The target is a pectinesterase inhibitor domain-containing protein from Acorus.

Target sequence: MAADLRLVLGLLIVLSAIRSSSADARFIKNTCKQTETPDKCVALLESVKWSFNVTTVFGLTEIAVDLTKQKTAQVFSLVSTLRDQHSGEPIEEPLGQCAELYSNAVDSMQDAADNLGSHLYAEATKSVEDAMTAPDSCEAAFGHGLKSPVTKEDQIVSADMSVAYDLLDLLAS

Starting nanobody (VHH), numbered sequentially along the chain: QVQLQESGGGLVQPGGSLRLSCAASGSLSRKTILGWYRQPPGKQREWVATINRSGAANYADSVKGRFAISRDNAKNTVYLQMNDLKPEDTAVYYCNASDGMDQSWGQGTQVTVSS

A model of the two together, with the target as the first chain:
Amino acid sequence: MAADLRLVLGLLIVLSAIRSSSADARFIKNTCKQTETPDKCVALLESVKWSFNVTTVFGLTEIAVDLTKQKTAQVFSLVSTLRDQHSGEPIEEPLGQCAELYSNAVDSMQDAADNLGSHLYAEATKSVEDAMTAPDSCEAAFGHGLKSPVTKEDQIVSADMSVAYDLLDLLAS
Amino acid sequence: QVQLQESGGGLVQPGGSLRLSCAASGSLSRKTILGWYRQPPGKQREWVATINRSGAANYADSVKGRFAISRDNAKNTVYLQMNDLKPEDTAVYYCNASDGMDQSWGQGTQVTVSS
């Protein structure tokens, strides 16, 4: 019985993508082994499909920095919105402190991206280091018995920034 | 586990100065963020200042221009220089160390600004 040409083409495309993805996934995995959190590094880079076409640490680092910058900006918007929604409540003040911290981190992540694009690796690493203050200090700003509404987002940003830092540190060495 | 020991609190008149110190024992990573937080009487703990390993500092608006955070990486110590103190600065001041969202806190040191 002859297979449908569309079904055969679909199978060949899937098999080709699996093979290509496996080869490029090993480069990502091997690069990420050089970070403190290989599992977080792999998760970050594999969240976008074009990472699998990258064959340099520089290219993977550009992806990590860009994704981290986008996530940092998203959390800045979230904490700003939550602050407005909780006006007059106990968590308004720590949410305002989070918004200030994340505003500075957005600027620092932009500086990191710009410095990385100019191959200023030490400067880019410093810029990410400066941004890393925001998630940790935002969580700490909530007092005893006061639950942060953004713990999950702070954890994600912290992990992504740590990965970006480690990849930049590889380039600087 | 990082252990933190604050010192330098006390009673001071408005307009006065104090310098807080916090010594960290144990291993600090290059990613460790050190900071000061405070809890005024009857209020929630609030952020005061943080500093990273390279010395980049961030301050709450209420203390900008009056307080200065610094760290000595060789001594694993963070400082808070508090100038032009006001009664609203009265609080227990806590040292914090954070690394990848793992928080360590000191026992606190009392600062009282009283006329």

Every structure and binding effect described here is a computational prediction, not a measurement.

Step 1 makes I33P in CDR1 of the binder, and the substitution is predicted to be severely damaging. I33 rests against target T133 and D136, whereas the proline variant cannot be placed on the target with any confidence. Proline removes a backbone NH and restricts the chain, so it may distort the end of CDR1 as well as give up the isoleucine's packing. The starting sequence remains the working design.

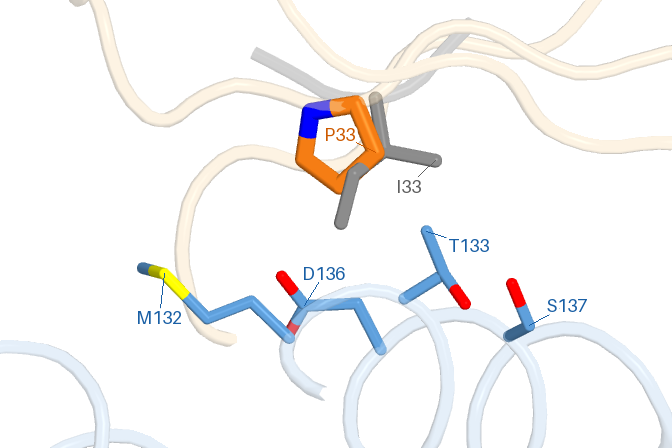
Close-up of I33P, with the old side chain in gray, the new one in orange, and target M132, T133, D136 and S137 in blue. Only one of the repeated predictions is pictured each time, with dashes for its possible hydrogen bonds; the text goes by what most predictions agree on, which may be fewer bonds.

Step 2, A56K in CDR2, outperforms the working design in silico by a wide margin. Alanine only grazes target K126 and D130, while the longer lysine lies against D130. Added packing and a positive charge near an acidic stretch of helix probably both help, although no salt bridge is modelled. A56K is carried forward.

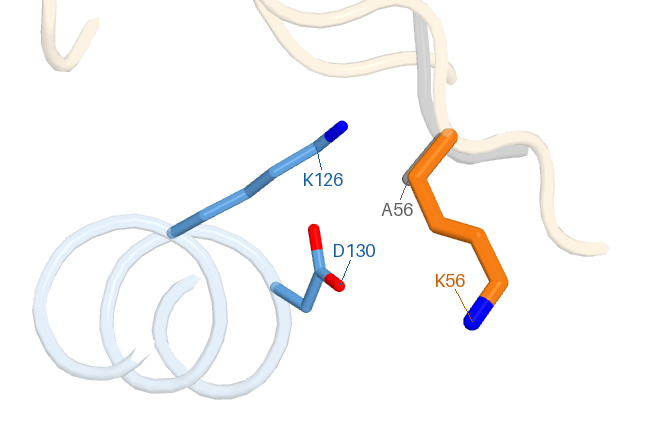
A56K is shown with target K126 and D130.

In step 3, S98A in CDR3 is predicted to be neutral. The serine touches target D136 and hydrogen-bonds to it; alanine stays in contact but lacks the hydroxyl needed for the bond. That bond appears dispensable in this sequence background. With nothing gained, the working design keeps S98.

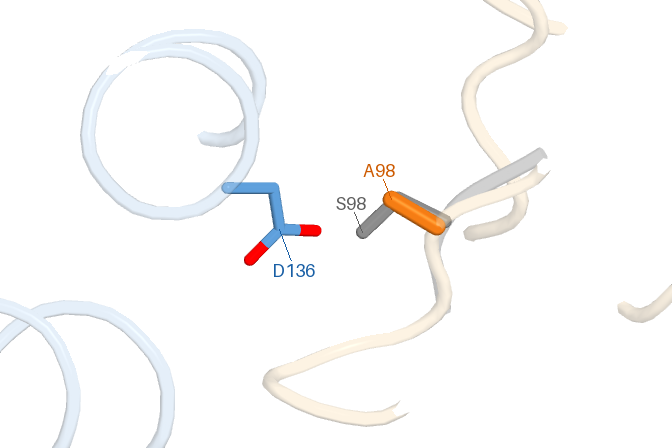
S98A is shown beside target D136.

Step 4 returns to CDR1 with I33S, which is computed to be strongly unfavorable. Where isoleucine fits against target T133 and D136, serine just brushes T133. A small polar side chain probably leaves this part of the interface underfilled, and its hydroxyl finds no compensating bond to the target. I33 stays.

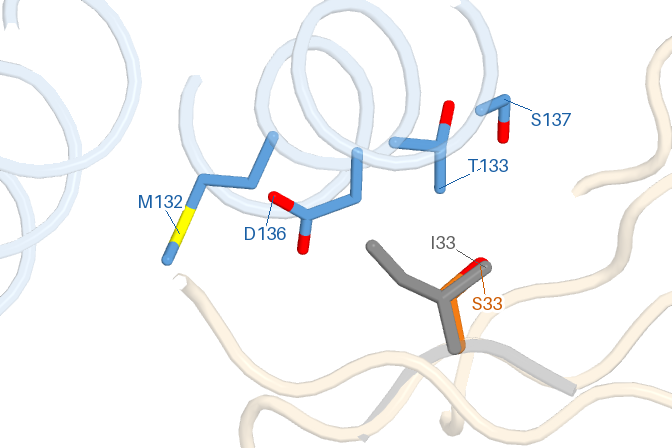
I33S appears with target M132, T133, D136 and S137.

Step 5 introduces K31V in CDR1 and is predicted to be highly deleterious. The lysine forms salt bridges with target E36 and D166, hydrogen-bonds to S162, and lies along M132 and Y165. The valine variant yields no reliable bound arrangement, so its contacts cannot be read. The site seems to use both the lysine's charged tip and its long hydrocarbon stem, neither of which valine supplies. K31 is retained.

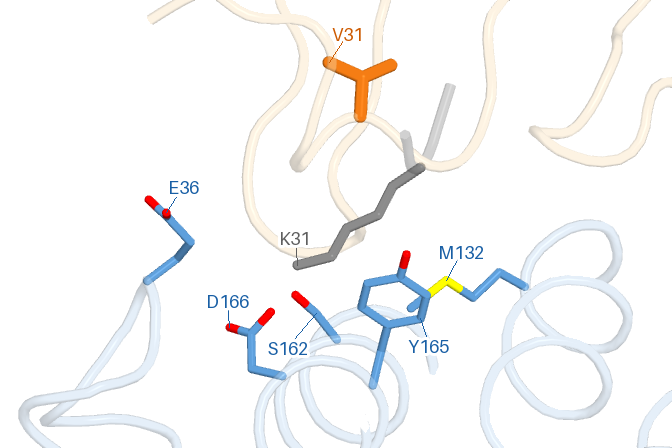
K31V is shown among target E36, M132, S162, Y165 and D166.

Step 6, Q103H in CDR3, is predicted to be tolerated, with no clear gain. The glutamine's hydrogen bond to the backbone of target D136 gives way to a glancing contact. Elsewhere, binder K31 gains packing against target S162, and binder S54 loses its backbone hydrogen bond to target E129. These shifts may offset each other, or the glutamine's bond may simply contribute little. The working design keeps Q103.

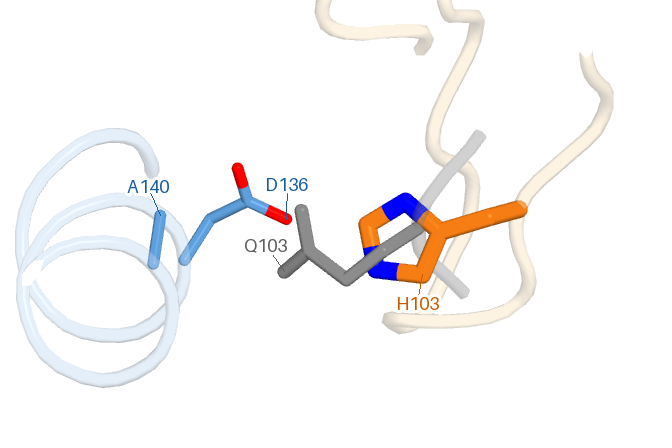
Q103H appears alongside target D136 and A140.

In step 7, D99N in CDR3 performs on a par with the working design in silico. The aspartate makes only marginal contact with target D136, and asparagine has no persistent contact with the target. Removing a negative charge near another acid might be expected to help, but this similarly sized amide shows no such benefit. It is not carried forward.

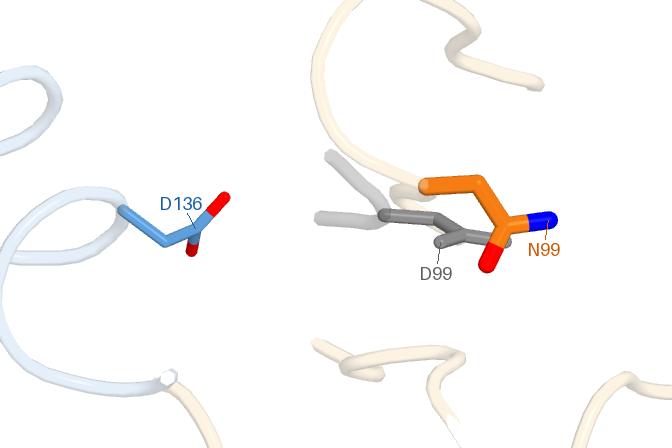
D99N is shown with target D136.

Step 8 makes I33V in CDR1, and the variant underperforms badly in silico. Valine still meets target T133 but no longer reaches D136, and the hydrogen bond from binder S98 to D136 also disappears. Valine is just one methylene smaller than isoleucine. Taken with the serine and proline results, this suggests that the position needs isoleucine's reach and shape, with hydrophobicity alone being insufficient. I33 is kept.

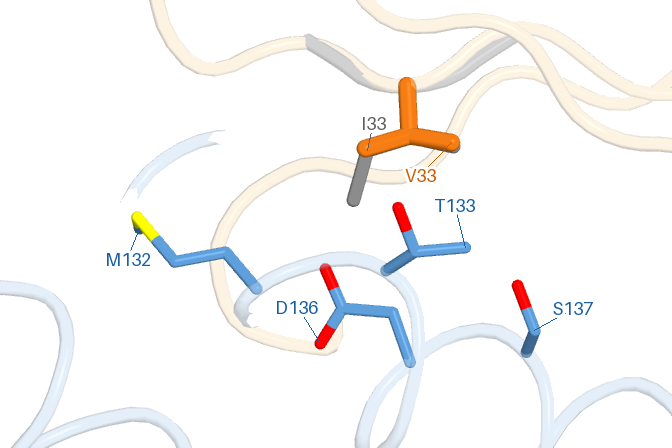
I33V is drawn with target M132, T133, D136 and S137.

Step 9, M101Y in CDR3, is computed to be very unfavorable. Methionine nestles among target P135, D136, E139, D154, Q155 and S158, and its backbone hydrogen-bonds to D136. Tyrosine retains only the contact with Q155. Its broad, rigid ring probably cannot follow the flexible methionine into the space between these helical segments. The substitution is dropped.

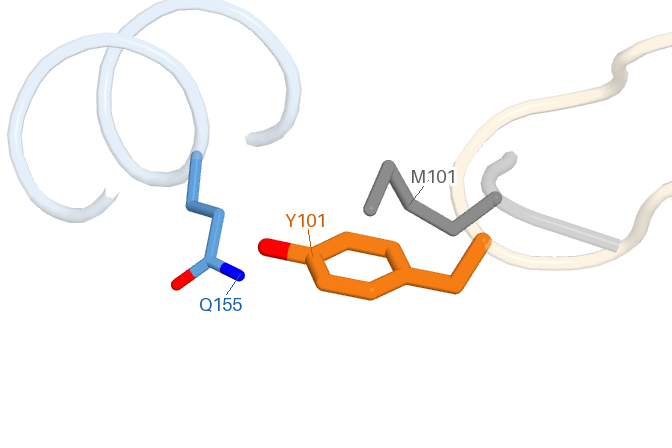
M101Y is shown with target Q155, with the old binder laid onto the new pose.

Step 10 places M101F at the same position, and this is predicted to be heavily damaging. Phenylalanine loses the methionine's contacts, including the backbone hydrogen bond, and leans on target A159 instead. Since the ring fares poorly with or without a hydroxyl, aromatic bulk and shape are the likely problem. M101 remains.

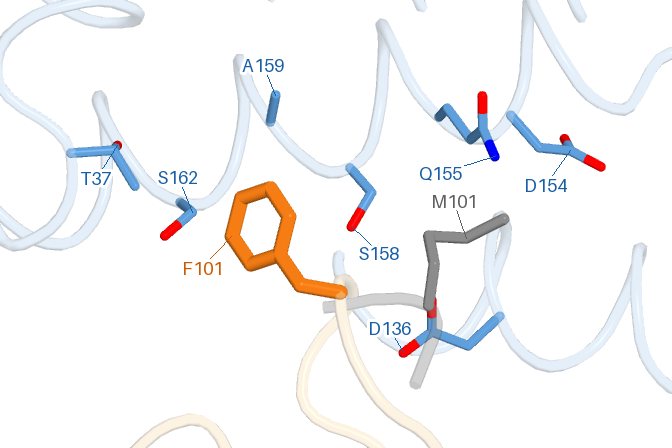
M101F appears with target T37, D136, D154, Q155, S158, A159 and S162.

In step 11, D99S in CDR3 is predicted to be beneficial. Both the old and the new side chain only skim target D136, so the contacts do not explain the gain. Loss of charge is not a sufficient explanation either, given the neutral result for D99N. The smaller serine may suit the loop's conformation, though that is conjecture. D99S joins A56K in the working design.

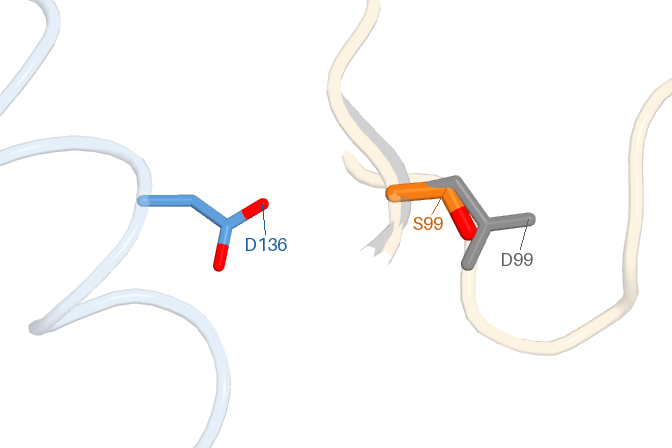
D99S is shown next to target D136.

Step 12 repeats S98A, now beside S99, and it is predicted to be strongly deleterious. As in step 3, alanine keeps touching target D136 and loses the hydrogen bond, so the local contacts do not distinguish the two outcomes. The backgrounds differ only by D99S, which suggests that CDR3 relies more on the S98 hydroxyl once its neighbor is serine. A substitution tolerated in one sequence can therefore be costly in a close relative. S98 stays.

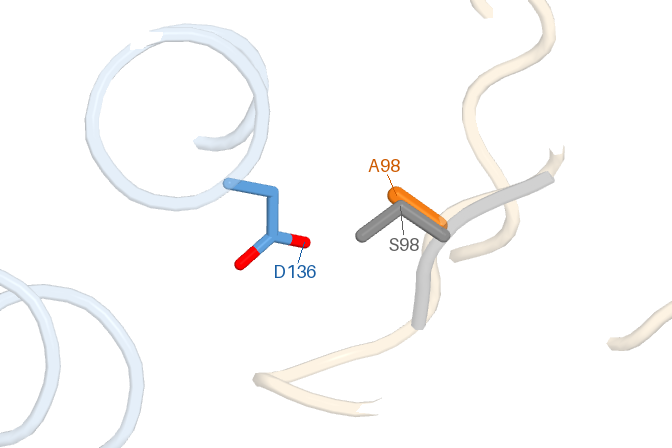
S98A is drawn together with target D136.

Step 13, M101L in CDR3, is computed to be neither favorable nor unfavorable. Leucine reproduces the methionine's contacts with target P135, D136, E139, D154, Q155 and S158, along with the backbone hydrogen bond. Binder S99 and G100 gain backbone hydrogen bonds to D136, while binder N58 loses its bond to target N104. The pocket appears to accept a nonaromatic hydrophobic side chain of about methionine's size. The working design retains M101.

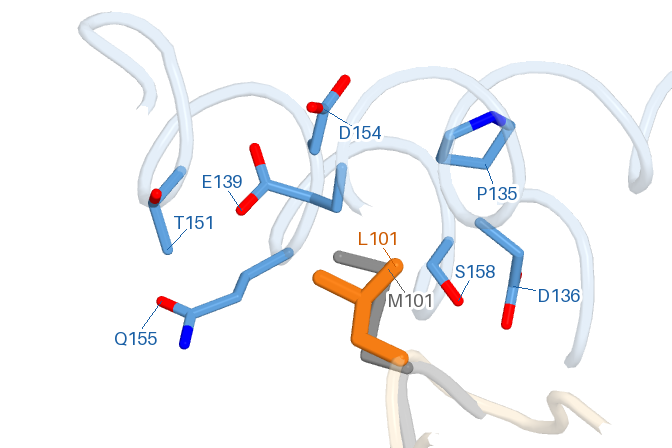
M101L is shown among target P135, D136, E139, T151, D154, Q155 and S158.

With S54T in CDR2, step 14 underperforms the working design in silico. Serine sits against target K126 and hydrogen-bonds to E129 through both backbone and side chain; threonine makes only faint contact with K126, E129 and D130. Binder R53 also trades its backbone hydrogen bond to E129 for a salt bridge. Threonine keeps a hydroxyl, but its extra methyl may prevent the close approach that the bonds require. S54 is kept.

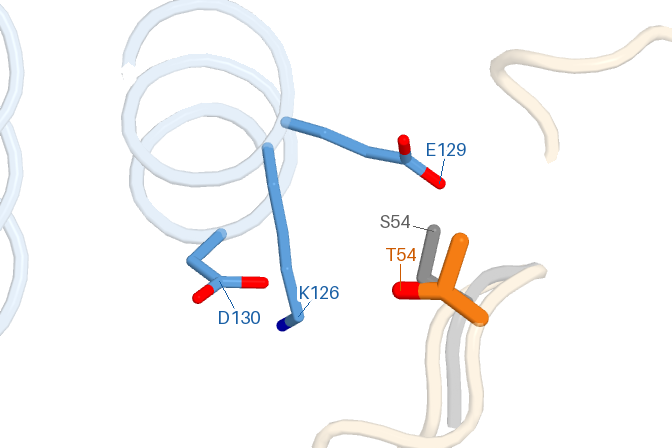
S54T appears with target K126, E129 and D130.

Step 15 makes D102Q in CDR3 and is predicted to be neutral. The aspartate has no lasting contact with the target, and glutamine scarcely reaches target D136. This side chain seems peripheral enough that losing its charge matters little. The working design is unchanged.

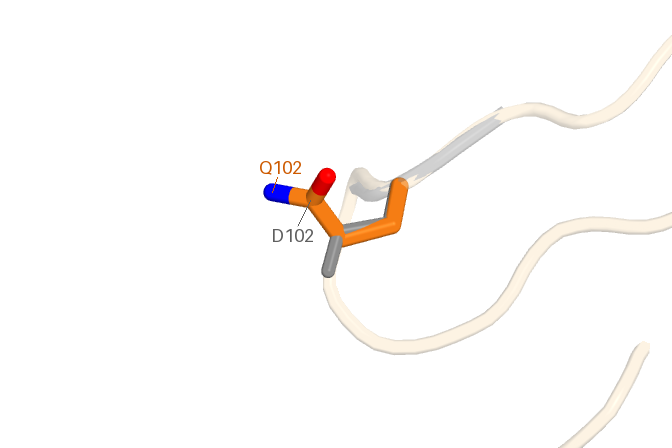
D102Q is shown with no target residue close enough to be drawn.

In step 16, T50N in CDR2 is computed to be markedly unfavorable. Threonine's packing against target T133 is replaced by a hydrogen bond to target S137. In the binder's framework, Q44 shifts from target L146 to H144, R45 loses its bond to the backbone of target F142, and E46 is no longer near the like charge of target E93. Binder K31 gains packing with target S162, and binder N52 a bond to the backbone of target E129. Such scattered changes suggest that the binder sits differently, at a cost the new contacts do not repay. T50 remains.

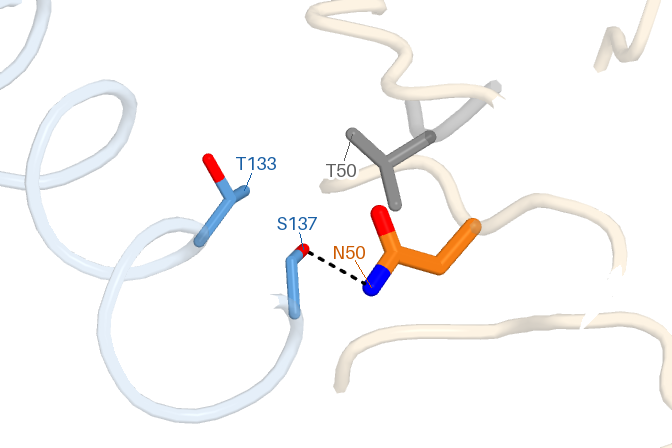
T50N is shown with target T133 and S137.

Step 17, R30Y in CDR1, is predicted to be very damaging. Both residues lie against target Y165, but the arginine's salt bridge with target D169 is exchanged for a hydrogen bond to D166. Binder K31 and N52 lose their packing against target Y165 and E129, respectively, and binder R53 loses its backbone bond to E129. New contacts from binder S99 to target D136 and from binder Q103 to target A140 do not make up the difference. The charge pair probably helps anchor this edge of the interface. R30 is retained.

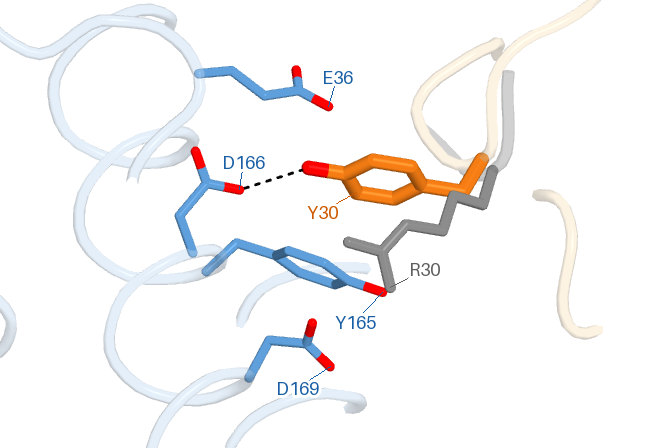
R30Y appears with target E36, Y165, D166 and D169.

Step 18 introduces S54L in CDR2, which greatly underperforms in silico. Leucine contacts target K126 and E129 but makes neither of the serine's hydrogen bonds. Binder N52 loses its packing against E129, binder R53 its backbone bond to E129, and binder W47 its backbone bond to target Q97. Together with S54T, this points to a need for both small size and a well-placed hydroxyl. S54 stays.

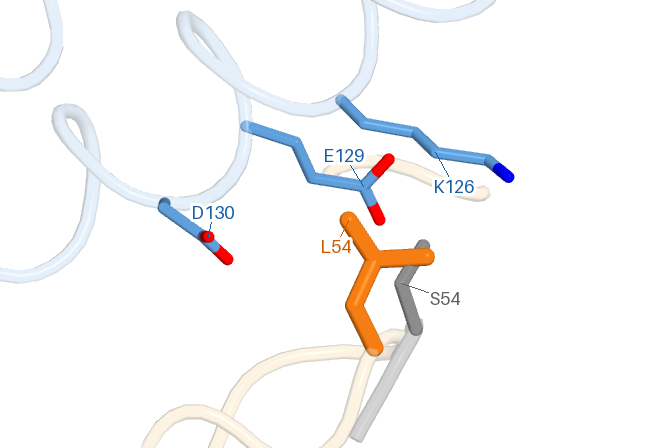
S54L is drawn with target K126, E129 and D130.

The best design overall carries A56K and D99S. It far outperforms the starting nanobody in silico, and its interface is predicted with confidence.

Final sequence: QVQLQESGGGLVQPGGSLRLSCAASGSLSRKTILGWYRQPPGKQREWVATINRSGKANYADSVKGRFAISRDNAKNTVYLQMNDLKPEDTAVYYCNASSGMDQSWGQGTQVTVSS

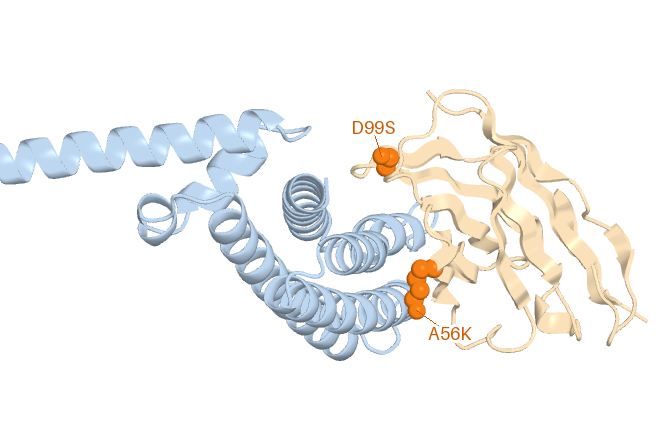
The whole final complex is shown with the target in pale blue, the binder in pale orange, and the side chains changed by A56K and D99S as orange spheres.

On this largely helical, acidic surface, the predictions favor a binder with well-placed positive charges: R30 pairing with target D169, K31 reaching target E36 and D166, and K56 lying against target D130. They also favor closely fitted packing, with isoleucine at binder position 33 against target T133 and D136, and threonine at 50 against T133. At binder position 101, methionine or leucine suits the pocket lined by target P135, D136, E139, D154, Q155 and S158.

Serine is preferred at binder position 54, where it bonds to target E129, and at 99, for reasons the contacts leave open. With S99 present, the S98 hydroxyl that bonds to target D136 is also worth keeping. Binder positions 102 and 103 tolerate the substitutions tried, while framework residues such as Y37, R45, W47 and W105 contact the target in the model but remain untested.

The predictions argue against replacing the basic residues at 30 and 31, shortening 33 or placing proline there, putting an aromatic ring at 101, enlarging 54, or trading the packing at 50 for an asparagine's hydrogen bond.